Designing a minibinder against MraZ

A phenylalanine sits in a loop of MraZ, a transcriptional regulator from Alphaproteobacteria, offering its aromatic ring to a partner. That loop and a neighboring, largely nonpolar helical surface make up the site for our 68-residue minibinder. Every structure and binding effect described here comes from computation, with nothing measured in a laboratory.

Target sequence: MHNMGIFISTYINKLDDKNRLSVPAPFRSIIEAEGSMTIYGYCSFINNAIEVCTEKRMRELQGYIEDLDIFSLERDALETAILGGAELLNIDSKGRIVLPERLIKFGNIKNEAAFVGKGKTFEIWSIEEFPEHSKKSRDYAISKKITLKQKRGGE

Starting binder: MENMTKEEKYKMGLNIFRGTLAIMRKRGKTKEEQREFAKLFEENLQLYIEFDSSPLSFFGFLISKSFD

This is the structural model for those sequences.
């Protein structure tokens, strides 16, 4: 119950010869429960993966942006990035999406992809690259913890 | 739009950077958290400038690192 609306775990599905991927049933259930089957794909520079947001998440991000001055260049840039770069990923009646070639090439997705829960969003990764990128993220988090500990101790 | 110059990408990146920090401050993020974000952003800004990608790819950083 507490994980309703939270994307967790990793699922591996095949990319077919028409560039379709099944969205894992647990992820589809979360998307359906939010009241919209609309999802959006983005290229993640950090991970070389596809970041996927629901319509609810898009509205949340816009809410954060509304904290900025409506006339500011900063707000305009954030709105342009969020809305202008979104690729709609229609989930069909069989629970599949068609990945645009641009996203496939960016993510280096070949025959299989990993759907990786990230809480409010999920990501789609090349199966070959996911273990390496997970290790890099963990190593960075450990380094950040050490840095914060040293600062507190060196007060 | 696909033909943004490196300078145009840099200007958009700076606006995204300043906007994100402004949101972080309004949401009560500490100065240490802001410095950590600034370091990550700076490291990734160069990748954004050098890649032939849309500005939204850079925003994937913001989404995946959400203020939550």
């Amino acid at each position: 119950m507490h994980n309703m609306g939270i994307f967790i775990s990793t699922y591996i599905n095949k990319l077919d010869d028409k560039n379709r991927l099944s969205v894992p049933a647990p992820f589809r259930s979360i998307i359906e429960a939010e009241g919209s089957m609309t999802i959006y794909g983005y290229c993640s520079f950090i991970n070389n993966a596809i970041e996927v947001c629901t319509e609810k998440r898009m509205r949340e991000l816009q809410g954060y942006i509304e904290d900025l001055d409506i006339f500011s260049l900063e707000r305009d840039a954030l709105e342009t990035a969020i809305l202008g770069g979104a690729e709609l990923l229609n989930i069909d009646s069989k629970g599949r999406i068609v990945l645009p070639e641009r996203l496939i090439k960016f993510g280096n997705i070949k025959n299989e992809a990993a759907f990786v829960g990230k809480g409010k969003t999920f990501e789609i990764w090349s199966i070959e690259e996911f273990p390496e990128h997970s290790k890099k993220s963990r190593d960075y988090a450990i380094s950040k913890k050490i840095t914060l500990k040293q600062k507190r101790g060196g007060e | 739009m696909e033909n943004m110059t490196k300078e145009e990408k840099y200007k958009m990146g700076l606006n995204i950077f300043r906007g994100t920090l402004a949101i972080m401050r309004k949401r009560g993020k500490t100065k240490e958290e802001q410095r950590e974000f600034a370091k990550l952003f700076e490291e990734n800004l160069q990748l954004y400038i050098e890649f032939d990608s849309s500005p939204l790819s850079f925003f994937g950083f913001l989404i995946s690192k959400s203020f939550d």

Residues below belong to the binder unless marked as the target's. At the start, helix 1 lies against the helical surface, with Ile16 on target Ala77 and Leu78, and Ile23 on target Tyr64, Ile65 and Leu68. Helices 2 and 3 reach the loop carrying target Phe45 and Ile46, while the terminal Asp68 forms salt bridges with target Arg57 and Lys120. Each round mutates the working design, meaning the best one so far, and is judged against it.

Q: Round 1 tries Asn15Lys + Glu36Ala + Tyr48Phe + Ser64Thr. True or false: the variant is predicted to bind less tightly than the working design.

A: True, by a wide margin. Originally Asn15 touches target Leu73 and Tyr48 touches target Phe45, while Glu36 and Ser64 have no steady partner. The variant cannot be placed reliably on the target, and no single mutation can be blamed.

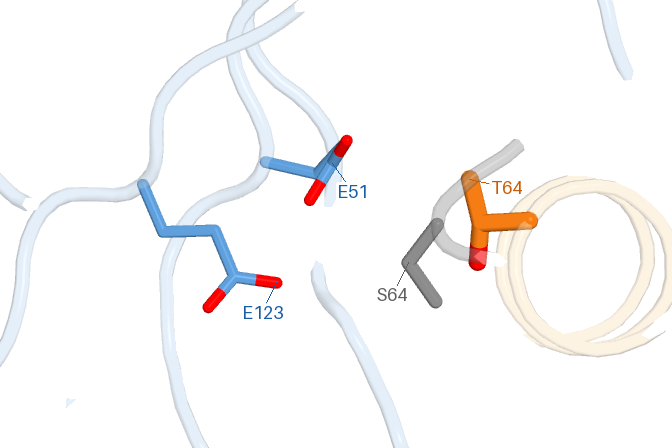
Ser64Thr is overlaid on the earlier pose near target Glu51 and Glu123, with the old side chain gray, the new one orange and target residues blue. Each close-up shows one of several predicted models, with close polar atoms joined by dashes; the discussion ignores those that don't recur across predictions.

Q: In round 2, does Ile23Val undermine the working design's predicted binding?

A: Yes, severely, and no dependable pose emerges. Valine is just one carbon smaller than isoleucine, which suggests that the extra reach matters for filling the space among target Tyr64, Ile65 and Leu68.

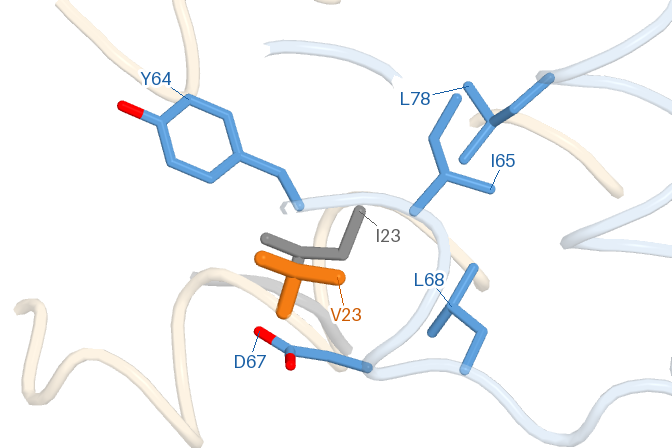
Ile23Val is overlaid on the earlier pose beside target Tyr64, Ile65 and Leu68.

Q: How would you describe the predicted impact of Ser57Ile + Gly60Val in round 3?

A: Strongly negative, most likely. In helix 3, Ser57 rests on target Cys43 and Gly60 has no steady contact. Two branched side chains may be awkward to fit here, but the variant's placement is too uncertain to confirm that.

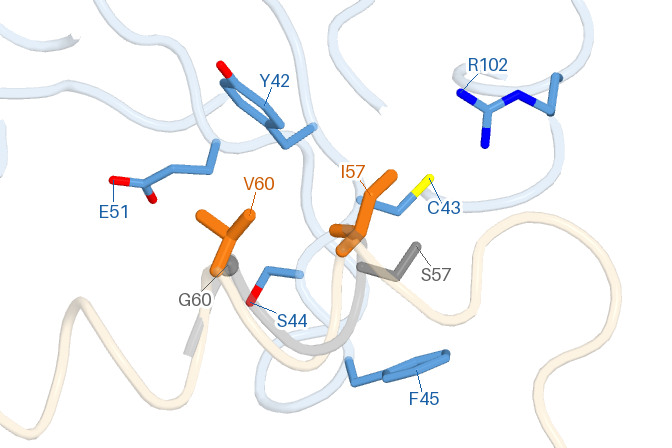
Ser57Ile + Gly60Val is overlaid on the earlier pose near target Tyr42, Cys43 and Phe45.

Q: A quick check on Gly19Val in round 4: predicted gain, loss or wash?

A: A large loss, with no trustworthy pose. Gly19, in helix 1, only grazes target Leu68, Glu74 and Leu78. Its lack of a side chain probably lets the helix lie close, where valine would get in the way.

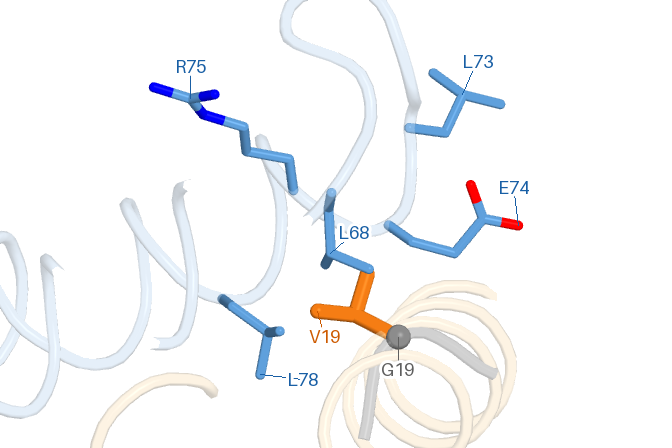
Gly19Val is overlaid on the earlier pose facing target Leu68, Glu74 and Leu78.

Q: Round 5 brings Asn44Val + Tyr48Val + Phe59Val + Phe61Lys. True or false: modelled binding weakens.

A: True, and greatly. Beforehand, Asn44 and Phe61 lean on target Ile46, Tyr48 meets target Phe45, and Phe59 brushes target Ala81. Afterward the binder has no clear placement. Removing three aromatic rings and adding a charge plausibly spoils nonpolar packing.

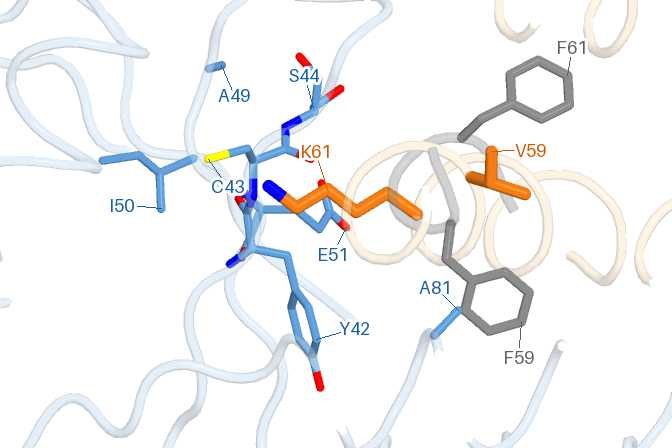
Phe61Lys and Phe59Val are overlaid on the earlier pose near target Ser44, Glu51 and Ala81.

Q: Does Phe67Leu, in round 6, undermine what the working design is predicted to do well?

A: No, it builds on it, and this variant becomes the working design. At the end of helix 3, leucine sits against target Tyr64 just as phenylalanine does, while Ser53 loses touch with target Phe45. The contacts do not explain the gain.

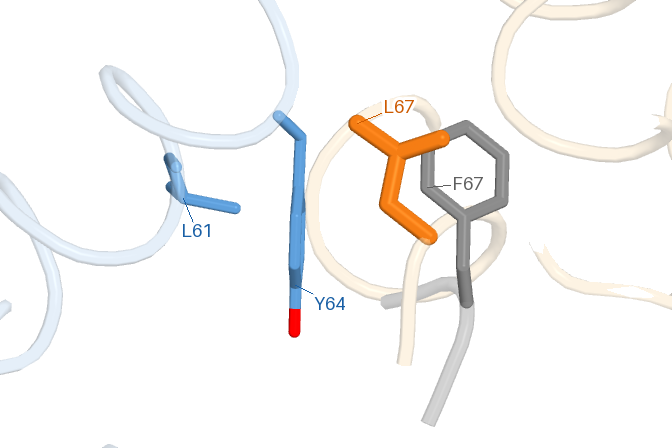
Phe67Leu is shown beside target Leu61 and Tyr64.

Q: What impact on binding would you expect from Asn15Lys in round 7?

A: Negative, according to the prediction. Lysine keeps asparagine's contact with target Leu73 and adds target Ala77, so touching more is no guarantee of doing better. A charge beside these nonpolar residues may cost more than the packing returns.

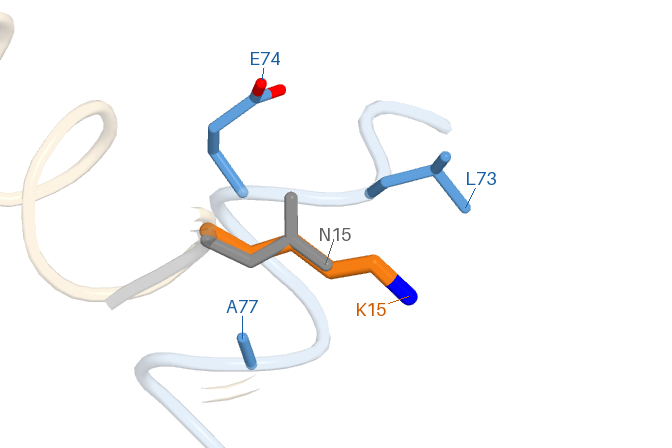
Asn15Lys is shown in the new pose with target Leu73, Glu74 and Ala77.

Q: Round 8 tries Thr20Ile + Pro55Val + Ser57Leu + Asp68Trp: computed gain, loss or wash?

A: Loss. Position 20 still only skims target Leu78, position 55 still lacks a steady partner, and position 57 moves from target Cys43 to target Phe45. Trp68 trades the salt bridges for contact with target Leu61. The binder shifts, losing Ser64's backbone hydrogen bond to target Arg57 and Leu67's contact with target Tyr64. The missing charge pairing is one plausible cause.

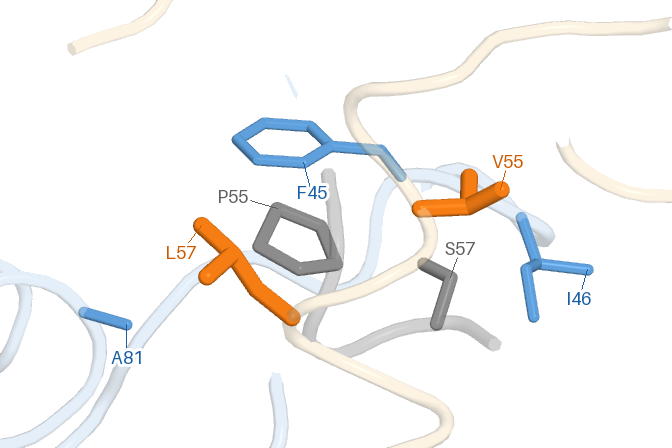
Ser57Leu and Pro55Val are shown in the new pose with target Phe45, Ile46 and Ala81.

Q: True or false for round 9: Ile16Leu + Leu62Met loosens predicted binding.

A: True. Leu16 retains target Ala77 and Ala81 and adds target Leu78, and position 62, previously without a steady contact, now grazes target Ile46. However, Met12 comes off target Thr80, hinting that helix 1 sits less comfortably.

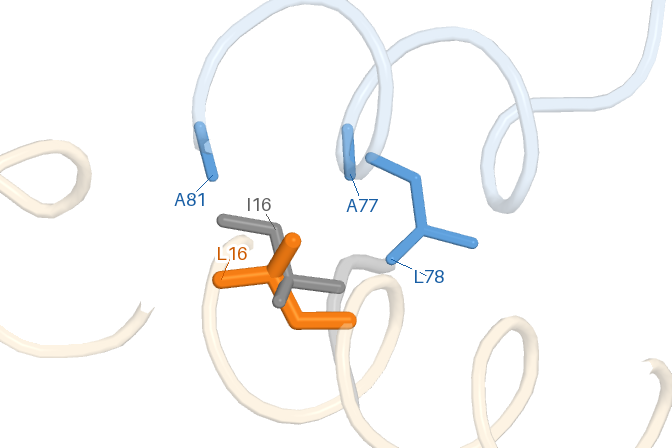
Ile16Leu is shown against target Ala77, Leu78 and Ala81.

Q: In round 10, does Ile23Met + Asp68Asn undermine the modelled interface?

A: Yes, badly, leaving no reliable pose. Methionine replaces the branched shape that meets target Tyr64, Ile65 and Leu68, and asparagine removes the charge that pairs with target Arg57 and Lys120. Either or both could be responsible.

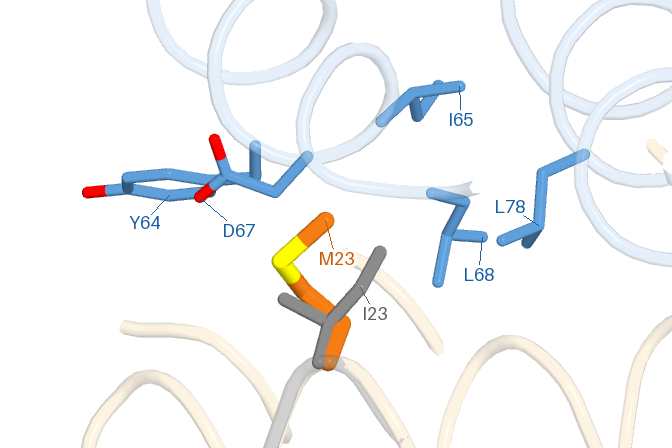
Ile23Met is overlaid on the earlier pose beside target Tyr64, Ile65 and Leu68.

Q: How would you describe the effect of Leu47His on predicted binding in round 11?

A: Negligible, most likely, and the mutation is not kept. Neither side chain makes a steady contact with the target from this helix 2 position, which fits the even result.

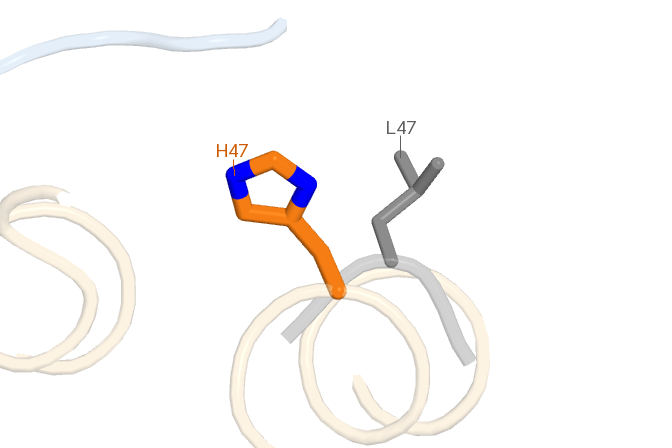
Leu47His is shown with no target residue near enough to draw.

Q: A quick check on round 12, Asn44Asp + Phe58Leu + Gly60Gln + Phe61Ile: predicted gain, loss or wash?

A: A large gain, and all four mutations enter the working design. Where Gly60 only brushes target Tyr42, Gln60 hydrogen-bonds to target Tyr42 and Arg57 and lies against target Leu61. Position 44, by now without a steady partner, gains target Phe45, and Leu58 stays on that ring. Position 61 keeps target Ile46 but exchanges target Ser44 and Glu51 for the same ring.

The binder shifts, also bringing Leu47 and Tyr48 onto target Phe45. Asn15 moves from target Leu73 to target Ala77, which Ile16 releases, and Ile23 leaves target Ile65. The new hydrogen bonds and the fuller enclosure of the ring probably help, though no mutation can take the credit alone.

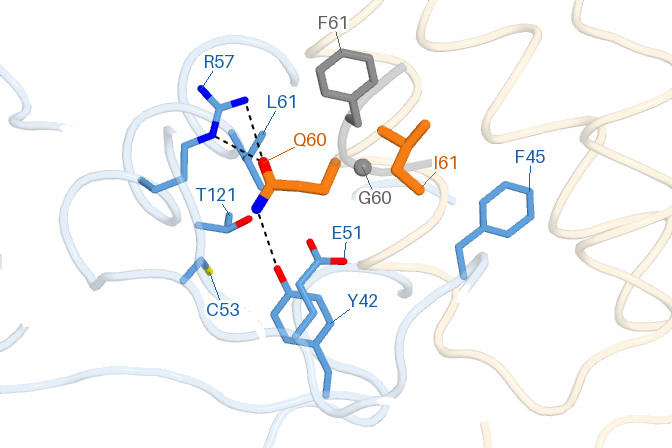
Phe61Ile and Gly60Gln are shown in the new pose with target Tyr42, Phe45, Arg57 and Leu61.

Q: True or false for round 13: the Leu58Tyr variant is expected to bind less tightly.

A: True, far less tightly. Tyr58 still meets target Phe45, but the binder moves, taking Asp44 off that ring and Ile16 off target Leu78. Helix 1 regains older contacts, including Lys26's hydrogen bond to the backbone of target Asp67. The larger side chain seems to push the binder out of its favorable position.

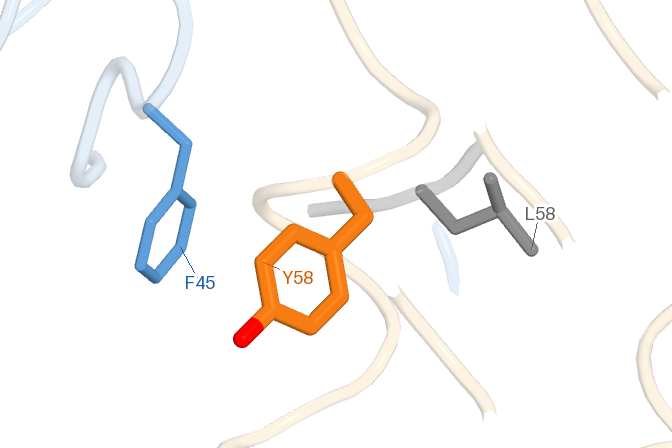
Leu58Tyr is shown in the new pose beside target Phe45.

Q: Does Ile23Phe, in round 14, undermine the working design's predicted grip?

A: Yes, heavily. Isoleucine touches target Tyr64 and Leu68, whereas phenylalanine keeps only the tyrosine. Arg27 loses both target Tyr64 and its salt bridge with target Asp67, and Ile63 loses target Leu61. The ring probably fits this space poorly and disturbs its neighbors.

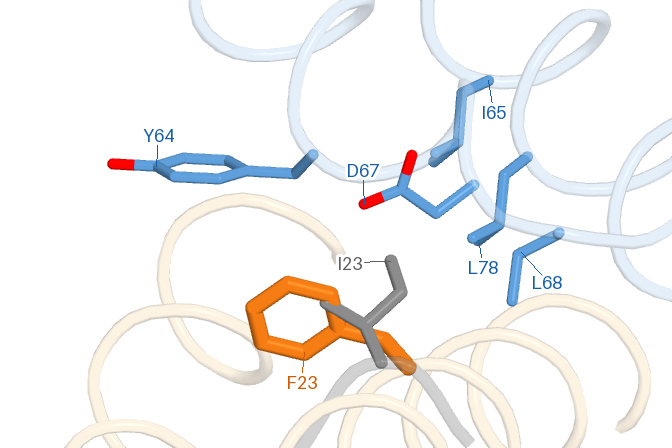
Ile23Phe is shown among target Tyr64, Asp67 and Leu68.

Q: What is the predicted impact of Ile16Met + Ser53Leu + Phe59Tyr + Asp68Ser in round 15?

A: Very negative, most likely, with no convincing pose. All four positions are engaged beforehand: Ile16 with target Leu78, Ser53 with target Phe45, Phe59 with target Leu61, Ile65 and Leu78, and Asp68 with target Arg57, Tyr64 and Lys120. A hydroxyl in a nonpolar patch or a lost salt bridge could hurt, but the effects cannot be separated.

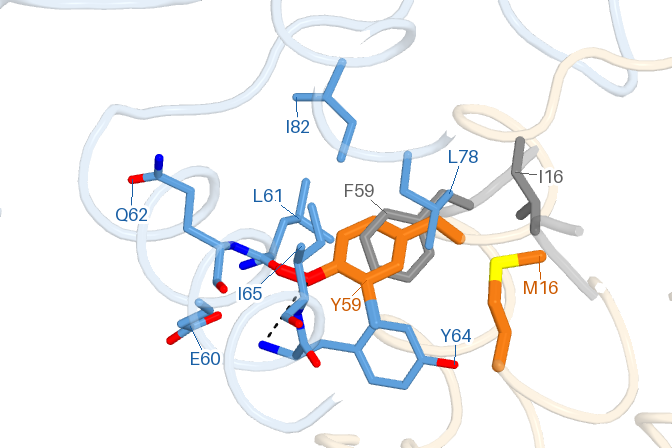
Phe59Tyr and Ile16Met are shown with target Leu61, Ile65 and Leu78.

Q: Round 16 tries Ser57Tyr: modelled gain, loss or wash?

A: A wash, so serine stays. Both side chains contact target Tyr42, Ser44 and Phe45, but tyrosine gives up hydrogen bonds to target Glu51 and the backbone of target Phe45. Asp44 and Ile61 also leave that ring. New packing, of Tyr57 on target Glu51 and Gln60 on target Tyr42, may compensate.

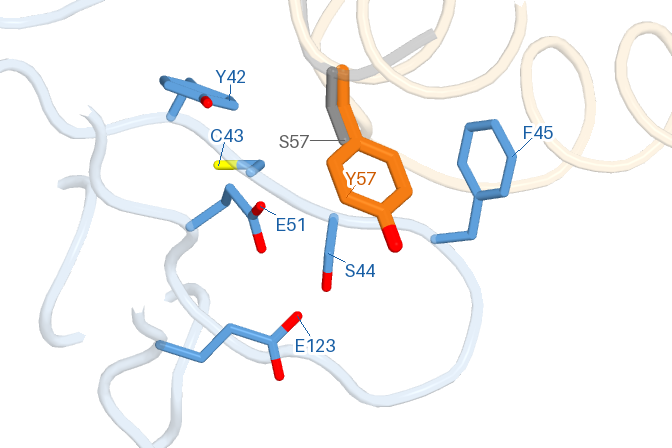
Ser57Tyr is shown with target Tyr42, Ser44, Phe45 and Glu51.

Q: Round 17 brings Leu47His + Ile61Phe. True or false: predicted binding becomes less tight.

A: False, it becomes tighter, and both mutations are kept. His47 preserves leucine's contact with target Phe45 and adds a hydrogen bond to its backbone. Phe61, like isoleucine, touches target Phe45 and Ile46. Histidine makes little difference in round 11, but the shifted pose now gives it a partner. That bond may explain the gain, although the restored ring could also contribute.

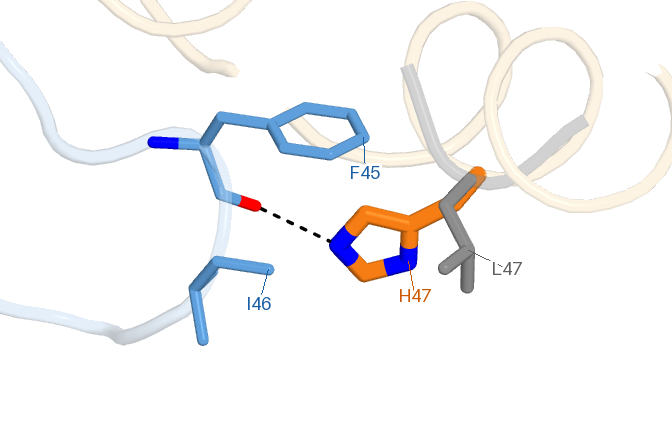
Leu47His is shown beside target Phe45 and Ile46.

Q: In round 18, does Ser53Asp + Phe61Met undermine computed binding?

A: Yes, it does. Position 53, in a loop, stays on target Phe45, and position 61 stays on target Phe45 and Ile46. These unchanged partners leave the decline unexplained.

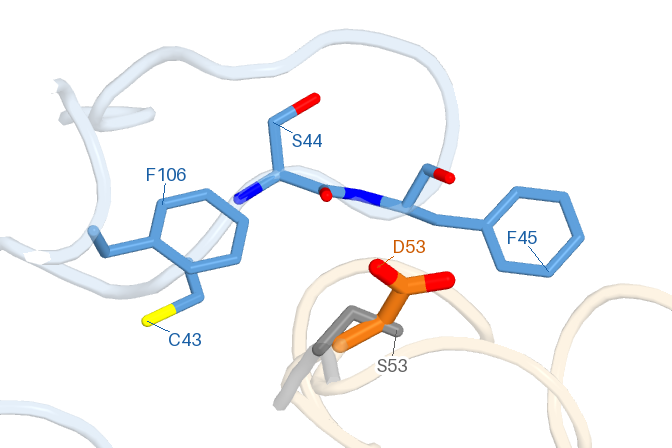
Ser53Asp is shown near target Cys43, Ser44, Phe45 and Phe106.

Q: How would you describe the predicted impact of Leu58Phe in round 19?

A: Sharply negative, most likely. Leu58 rests on target Phe45, while the variant has no dependable placement. Although phenylalanine is the starting residue here, this result and Leu58Tyr suggest that the rearranged interface has no room for a ring at this position.

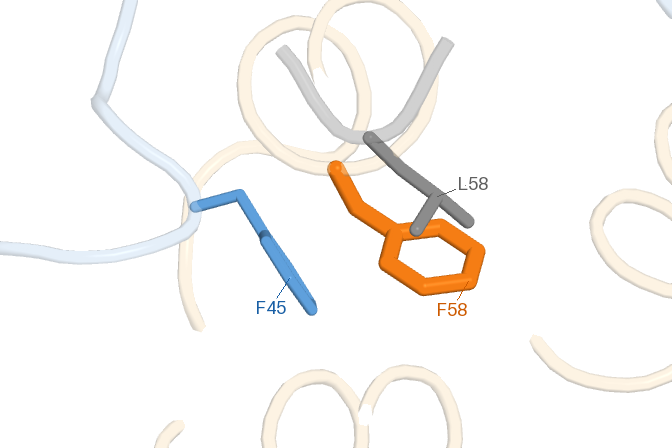
Leu58Phe is overlaid on the earlier pose beside target Phe45.

The best design overall comes from round 17 and carries Asn44Asp + Leu47His + Phe58Leu + Gly60Gln + Phe67Leu, with position 61 back at its original phenylalanine. It is predicted to bind far better than the starting binder, and its interface is modelled with confidence.

Final binder: MENMTKEEKYKMGLNIFRGTLAIMRKRGKTKEEQREFAKLFEEDLQHYIEFDSSPLSLFQFLISKSLD

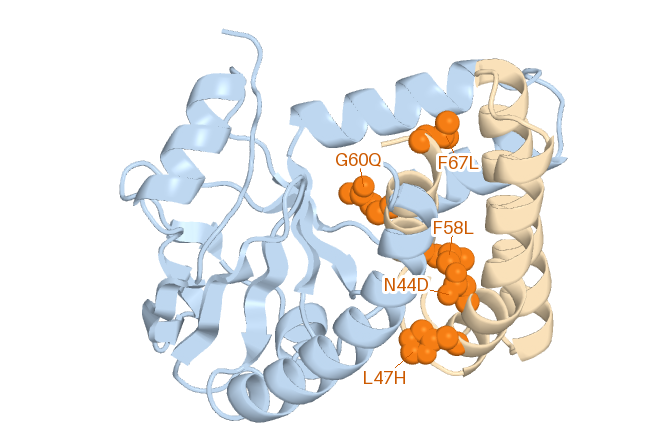
The final complex shows the target in pale blue and the binder in pale orange, with side chains that differ from the start as orange spheres.

The predictions favor a binder that surrounds target Phe45, here with Asp44, His47, Tyr48, Phe51, Ser53, Ser57, Leu58 and Phe61. In this arrangement, position 58 does much better with leucine than with an aromatic ring. His47 and Ser57 hydrogen-bond to the target loop's backbone, although position 57 also tolerates tyrosine. Nearby, the favored design uses a long polar side chain, Gln60, to reach target Tyr42 and Arg57, and an acidic one, Asp68, to pair with that arginine.

Along the target's helices, the predictions favor closely fitted nonpolar side chains: isoleucine at 23 and leucine at 67 against target Tyr64, with Ile16 and Phe59 on target Leu78. They argue against bulk at Gly19, a smaller or larger replacement for Ile23, and lysine at 15. Every variant that replaces Ile16, Phe59 or Asp68 also fares worse, though always alongside other mutations, so the case for keeping those three is less direct.